Design review of a nanobody against the putative toxin RelE1

The target was the putative toxin RelE1 from Euryarchaeota, possibly a single domain of it: MGEVYRVIVDKNIVKKAKKHLKPAQRKKLAEFIDTLKTNPYPKPPYDLKPVKGEKTEKTNTYRFRIGDYRVFYTVYWNEKVIVVTDLKPRETAYKR

The starting nanobody, numbered sequentially along its chain, was: QVQLVESGGGLVQAGGSLRLSCAASGFTFIGGFSHWYRQAPGKEREWVAAISKGGSGTHYADSVKGRFTISRDNAKNTVYLQMNSLKPEDTAVYYCNVLGRRRGEPVYDYWGQGTQVTVSA

Predicted starting complex, target first:
């Protein structure tokens, strides 16, 4: 039996994606979120990194880079839940 | 086998507060990530808040952040949603959802029947 994760996405993240991401990027995000249901840390082509220092309640937080934005999500390994928490500009240079 | 019963809904004026409860019964083991969802007439059900098994991981939809607080009392098998500064837009049926697994078993997805919250202008 494969592990299946419940993926929770705030409706406001979908709104932000429509506002800020190009159609191809939105499609890639949707595919990524669907992939999380069975694979909380998928391989390339997804640009993923763990967030440093985030280890409470047997959890990990990751960031998925997409264009000039990052999507953050937290995996609760024991509960098999993933919460997609934010869509933010990249740290280095959200100019203008 | 497993029942989740929401309570605490009702009619309240805008700016008011309500506290919802979700009591679990019939469980031999409870220890799941718990959620509140809501559904307004003619709209899709939307996620509102979540709390981890241990209670330290809490998450909120942007629309309720700063106004709602999720908490749990594991000794009472109960999850709460404290709703402050209520707006007419918060009018919905609120559903409790618990994801849980006993050792060696699949994750089970349990839902309550819902409690109506109506916020008048």

All structures and binding changes were predicted computationally, and none was confirmed by measurement.

Step 1. F33V shortened a CDR1 residue whose ring lay against the target's Tyr76, Glu79, Val81 and Val83. Predicted binding dropped sharply from that of the starting design, which remained the incumbent. The variant had no reliable docked position. Valine is hydrophobic but branches close to the backbone, and probably could not reach across this largely nonpolar patch.

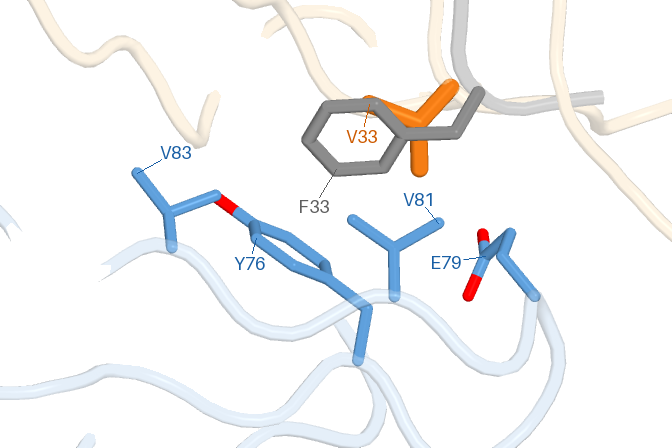
F33V beside target Tyr76, Glu79, Val81 and Val83, with the old side chain in gray, the new one in orange and target residues in blue. Each close-up shows one of several predicted models, with close polar atoms joined by dashes; the text counts only contacts that most of the models share.

Step 2. S52L and D109F replaced two polar residues. In CDR2, Ser52 had hydrogen-bonded to target Glu57 and rested on Tyr76; in CDR3, Asp109 had formed a salt bridge with target Arg6. The pair was computed to be highly unfavorable, and no dependable complex emerged. Neither new side chain could supply the polar bond it displaced, though the two losses could not be weighed separately.

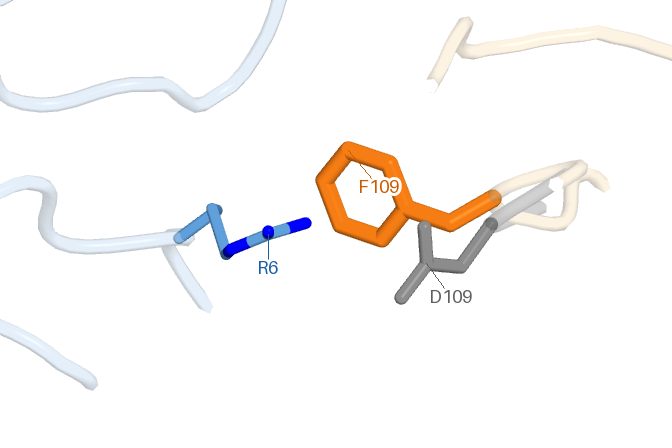
D109F near target Arg6, with the variant superimposed on the earlier design's pose.

Step 3. V107Q put an amide at a CDR3 position that had no consistent contact with the target. Predicted affinity stayed about level with the incumbent's, and the swap was not kept. Gln107 only grazed target Val4, Glu79 and Lys80, while binder Leu99 picked up a contact with Val81. These peripheral additions apparently counted for little.

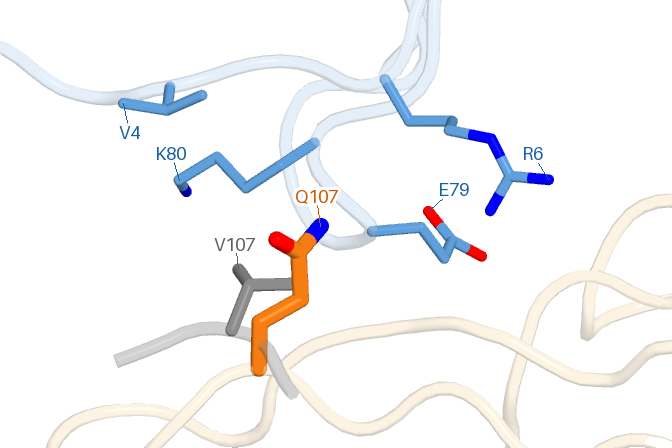
V107Q with target Val4, Arg6, Glu79 and Lys80.

Step 4. N97F replaced the CDR3 asparagine that hydrogen-bonded to target Arg6. The variant was modelled as a severely compromised binder, with no trustworthy placement on the target. A phenyl ring lacks the amide oxygen that can accept a hydrogen bond from arginine, and its bulk may also have crowded the site.

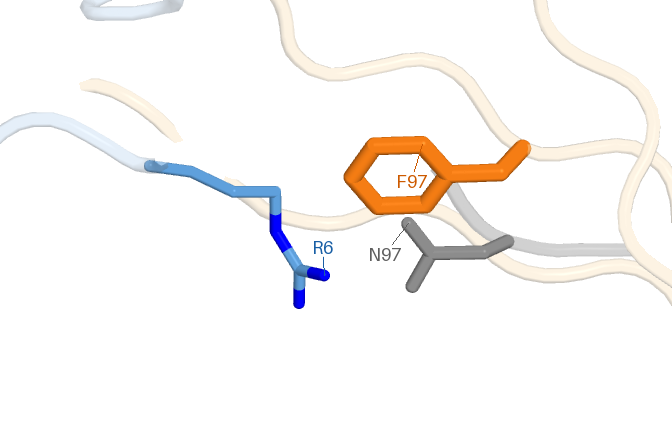
N97F next to target Arg6.

Step 5. R101E reversed the charge of a CDR3 residue that formed a salt bridge with target Glu3 but also sat near the like-charged Lys80. Predicted binding fell steeply, and the binding mode became uncertain. Glutamate might have suited Lys80, but losing arginine's reach and hydrogen-bond donors, and setting an acid near Glu3, probably mattered more.

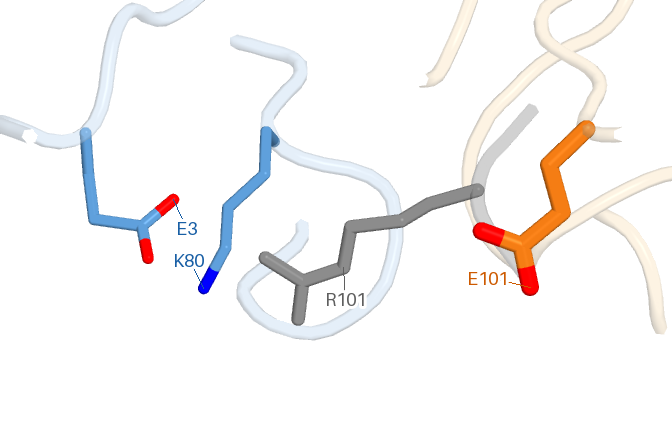
R101E with target Glu3 and Lys80, the variant overlaid on the earlier design's pose.

Step 6. H59I was combined with N97Y. His59 in CDR2 had hydrogen-bonded to target Tyr76 and packed against Tyr76, Val83 and Thr85, while Asn97 had bonded to Arg6. The prediction was strongly unfavorable, without a credible docking. Isoleucine could not reproduce the histidine's hydrogen bond, but its own cost was unclear, since step 4 suggested that a ring at position 97 might be enough to explain the loss.

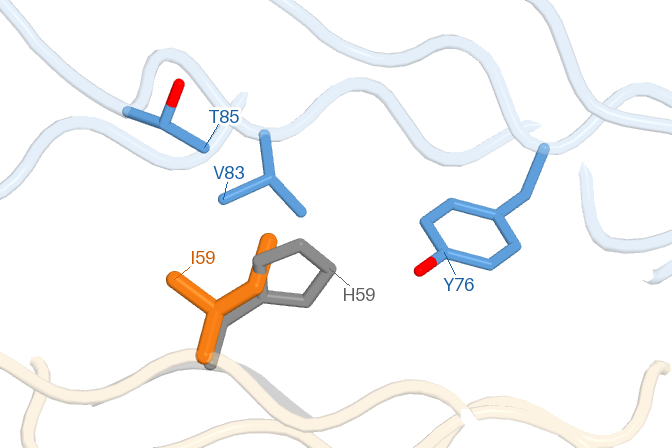
H59I with target Tyr76, Val83 and Thr85, the variant placed on the earlier design's pose.

Step 7. F33K exchanged the ring covering target Tyr76, Glu79, Val81 and Val83 for a long, positively charged chain. Against the incumbent, it lowered predicted affinity greatly and left the complex poorly defined. Although Glu79 offered a possible partner, burying a charge beside two valines was probably too costly. Length alone did not appear to satisfy this site.

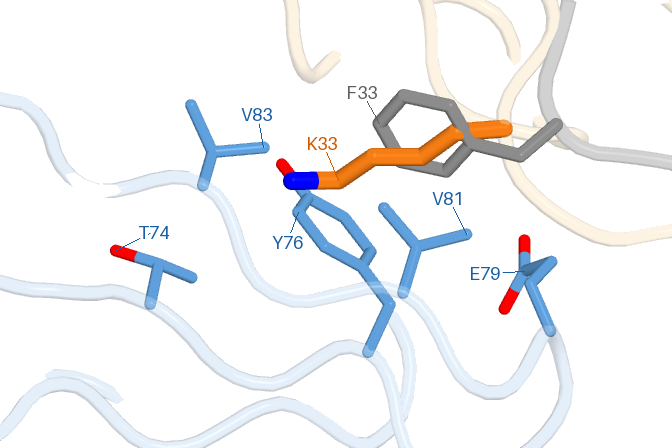
F33K among target Thr74, Tyr76, Glu79, Val81 and Val83, with the variant laid over the earlier design's pose.

Step 8. L99F enlarged a CDR3 residue that packed against target Arg6. The variant was predicted to be an improved binder and became the incumbent. Phe99 kept the Arg6 contact and extended to Lys80 and Val81. The broader, flat side chain probably covered more nonpolar surface, and an aromatic face can also interact favorably with arginine's positive charge.

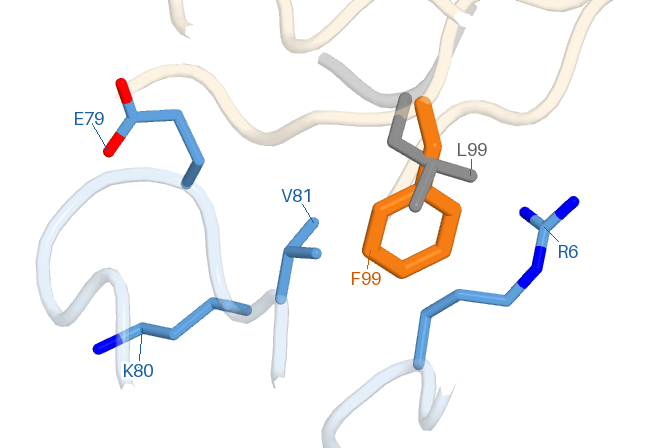
L99F with target Arg6, Glu79, Lys80 and Val81.

Step 9. F33D came with F99L. Binder Phe33 had been touching target Tyr76, Glu79 and Val81, and Phe99 had been touching Arg6, Lys80 and Val81. Computed binding dropped heavily, and no stable arrangement was found. Because F99L merely restored the starting residue, which had supported a complex, Asp33 was the likely main cause. It brought a short, charged group to a hydrophobic patch, close to the like charge of Glu79.

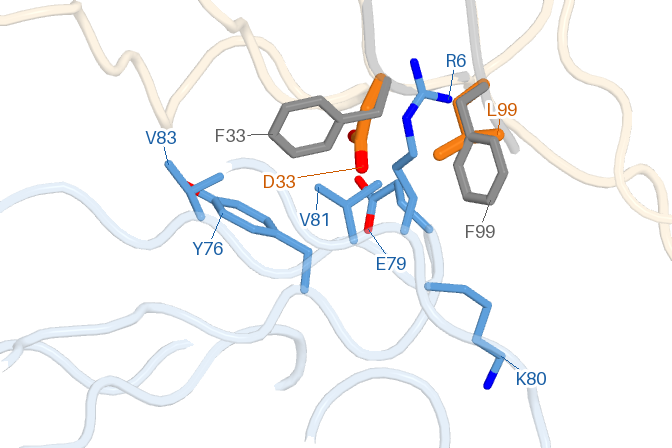
F99L and F33D with target Arg6, Tyr76, Glu79, Lys80, Val81 and Val83, the variant superimposed on the earlier design's pose.

Step 10. G31K and F33M both changed CDR1. Gly31 had no lasting target contact, whereas Phe33 lay against target Tyr76, Glu79 and Val81. The pair was predicted to be highly favorable and, together with Phe99, formed the new incumbent. Met33 held the same three contacts, and Lys31 made no consistent one. Elsewhere, the backbones of binder Gly54 and Ser56 gained hydrogen bonds to target Glu57, and Arg101 gained one to the backbone of Val4. Flexible, uncharged methionine may have let the loops settle more closely, or Lys31 may have altered the shape of CDR1; neither swap was tested alone.

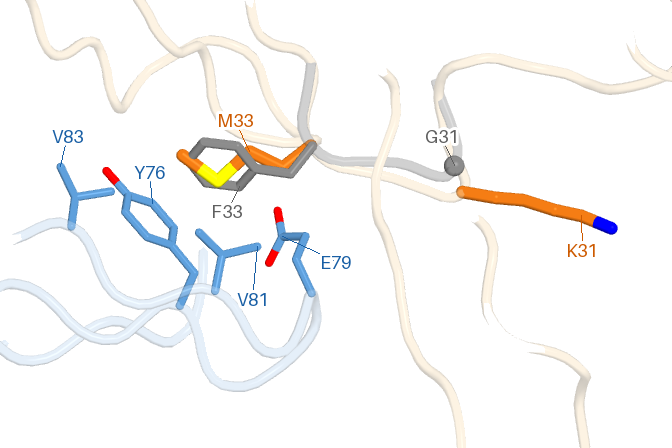
F33M and G31K with target Tyr76, Glu79, Val81 and Val83.

Step 11. M33Y and F99E altered two residues that shared target Val81, with Met33 also contacting Tyr76 and Glu79, and Phe99 also contacting Arg6. They put predicted affinity far below the incumbent's, and the binder could not be placed with confidence. Tyrosine added rigid bulk and a hydroxyl, while glutamate replaced a hydrophobic ring with a charge. Either could have spoiled the packing around Val81.

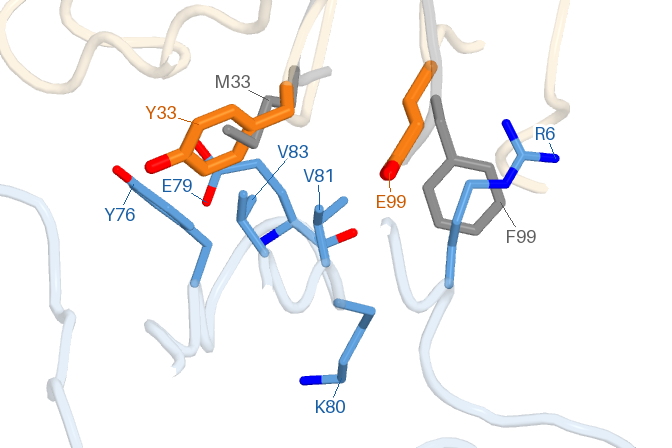
F99E and M33Y with target Arg6, Tyr76, Glu79, Lys80, Val81 and Val83, the variant overlaid on the earlier design's pose.

Step 12. F99D and R101L both fell in CDR3. Phe99 had packed on target Arg6 and Val81. Arg101 by then hydrogen-bonded to the backbone of target Glu3 and Val4, lay against Val4 and Lys80, and made a main-chain bond with Glu79. The variant was modelled as a badly compromised binder. Asp99 did form a salt bridge with Arg6, but Leu101 had no steady partner and the binder shifted. Binder His35 lost its packing on Ile8, and Ser52 and Lys53 lost hydrogen bonds to Glu57 and Glu79, respectively. One new ion pair apparently could not replace the anchoring supplied by the two original residues.

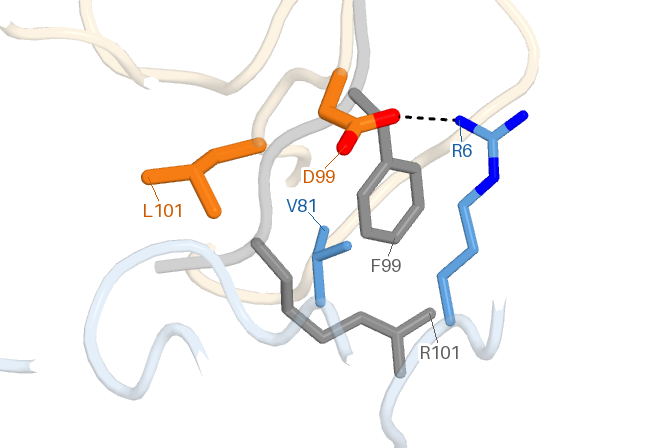
R101L and F99D with target Arg6 and Val81, the old binder laid onto the new pose.

Step 13. S52R accompanied F99Q, replacing the serine that contacted target Glu57 and Tyr76 and the ring that covered Arg6 and Val81. Predicted binding fell a long way. Arg52 bonded to the Glu57 backbone, packed on Tyr76 and Glu79 and formed a salt bridge with Glu79, and binder Tyr37 gained a hydrogen bond to Arg6. However, Gln99 only brushed Glu79, binder Lys53 lost its contacts with Glu79, and Gly54 lost its backbone bond to Glu57. Both the missing ring and a displaced CDR2 could have contributed.

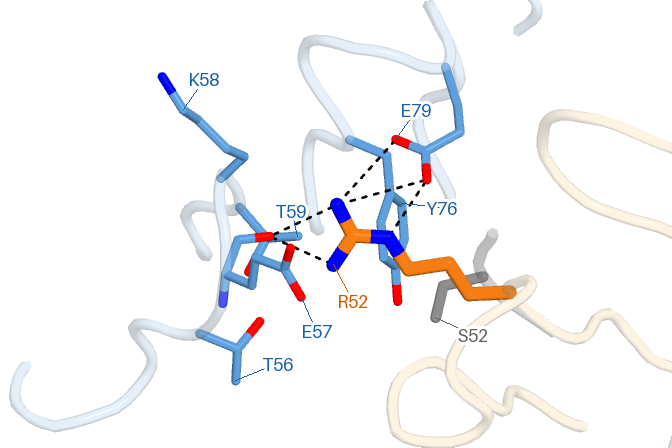
S52R with target Thr56, Glu57, Lys58, Thr59, Tyr76 and Glu79.

Step 14. M33W and H59Y introduced larger aromatics on two sides of target Tyr76. Met33 had also touched Glu79 and Val81; His59 had hydrogen-bonded to Tyr76 and packed against it, Thr74 and Val83. The computed effect was strongly unfavorable, and no convincing complex formed. Overfilling was a plausible cause, though it could not be pinned on either swap.

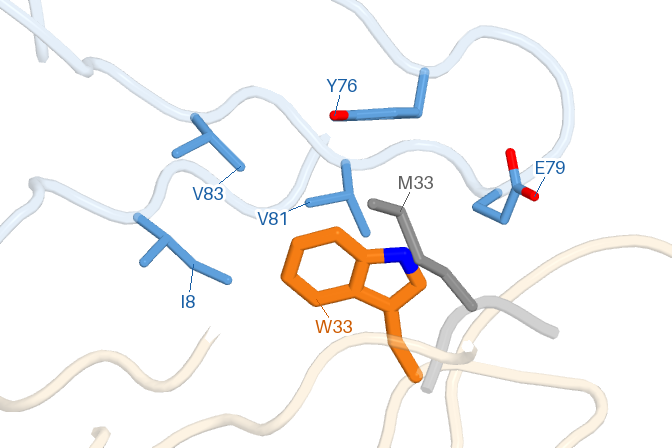
M33W with target Ile8, Tyr76, Glu79, Val81 and Val83.

Step 15. S52R was paired with R101K. Ser52 had contacted target Glu57 and Tyr76, and Arg101 had engaged Glu3, Val4, Glu79 and Lys80. The swaps lowered predicted affinity relative to the incumbent, though less drastically than the pair in step 13. Arg52 made salt bridges with Glu57 and Glu79 and packed on Tyr76 and Glu79, yet binder Gly54 and Ser56 lost their backbone bonds to Glu57. Lys101 retained only the packing on Lys80. The shares of the loss were unknown, but the contacts suggested that a long residue at 52 disturbed CDR2 and that charge alone could not substitute for arginine's branched set of donors at 101.

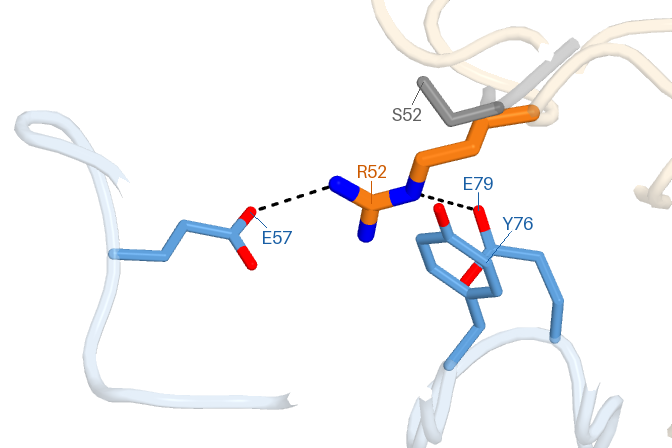
S52R with target Glu57, Tyr76 and Glu79.

Step 16. D109W replaced the CDR3 aspartate that formed a salt bridge with target Arg6. The variant was predicted to be a much weaker binder and had no well-defined position on the target. As with Phe109 in step 2, an aromatic ring apparently could not stand in for the carboxylate, and here the swap was tested alone.

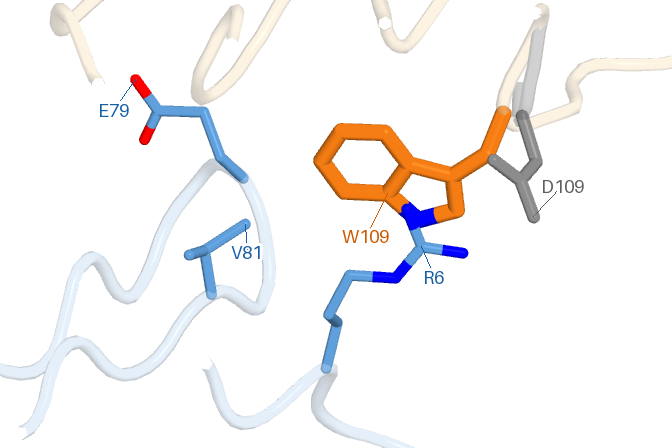
D109W with target Arg6, Glu79 and Val81, the variant placed on the earlier design's pose.

The best design overall came from step 10 and carried G31K, F33M and L99F. It was predicted to bind far better than the start, with a confidently modelled interface. Its sequence was: QVQLVESGGGLVQAGGSLRLSCAASGFTFIKGMSHWYRQAPGKEREWVAAISKGGSGTHYADSVKGRFTISRDNAKNTVYLQMNSLKPEDTAVYYCNVFGRRRGEPVYDYWGQGTQVTVSA

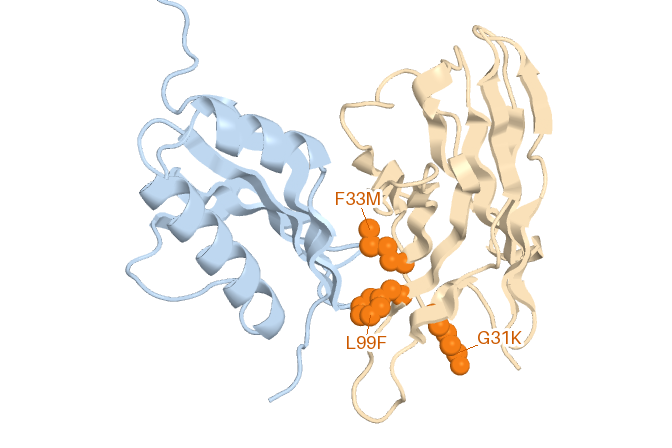
The whole final complex, with the target in pale blue, the binder in pale orange and side chains that differ from the start as orange spheres.

The predictions favored uncharged, hydrophobic cover around target Tyr76 and Val81. Binder position 33 needed reach without charge: phenylalanine served, and methionine, alongside Lys31, belonged to the best design. Valine, lysine and aspartate fared poorly there, while tyrosine and tryptophan appeared only in unfavorable pairs. Position 99 preferred phenylalanine to leucine, and every variant with an acid or amide there lost ground, although each carried a second swap.

The models also favored keeping specific polar partners: Asn97 and Asp109 for target Arg6, with no aromatic at either position, and Arg101 for the backbone of Glu3 and Val4. In CDR2 they favored the small Ser52, with the loop's backbone bonded to Glu57 and Glu79, and His59 against Tyr76, though both positions were changed only in pairs. Binder His35, Glu46, Trp47 and Asp62 contacted the stretch from target Ile8 to Asn12 but were never varied, and position 107 tolerated glutamine without benefit. Overall, the predictions favored extending hydrophobic contact while preserving existing hydrogen bonds, and disfavored variants that gained salt bridges at the expense of packing and backbone bonds.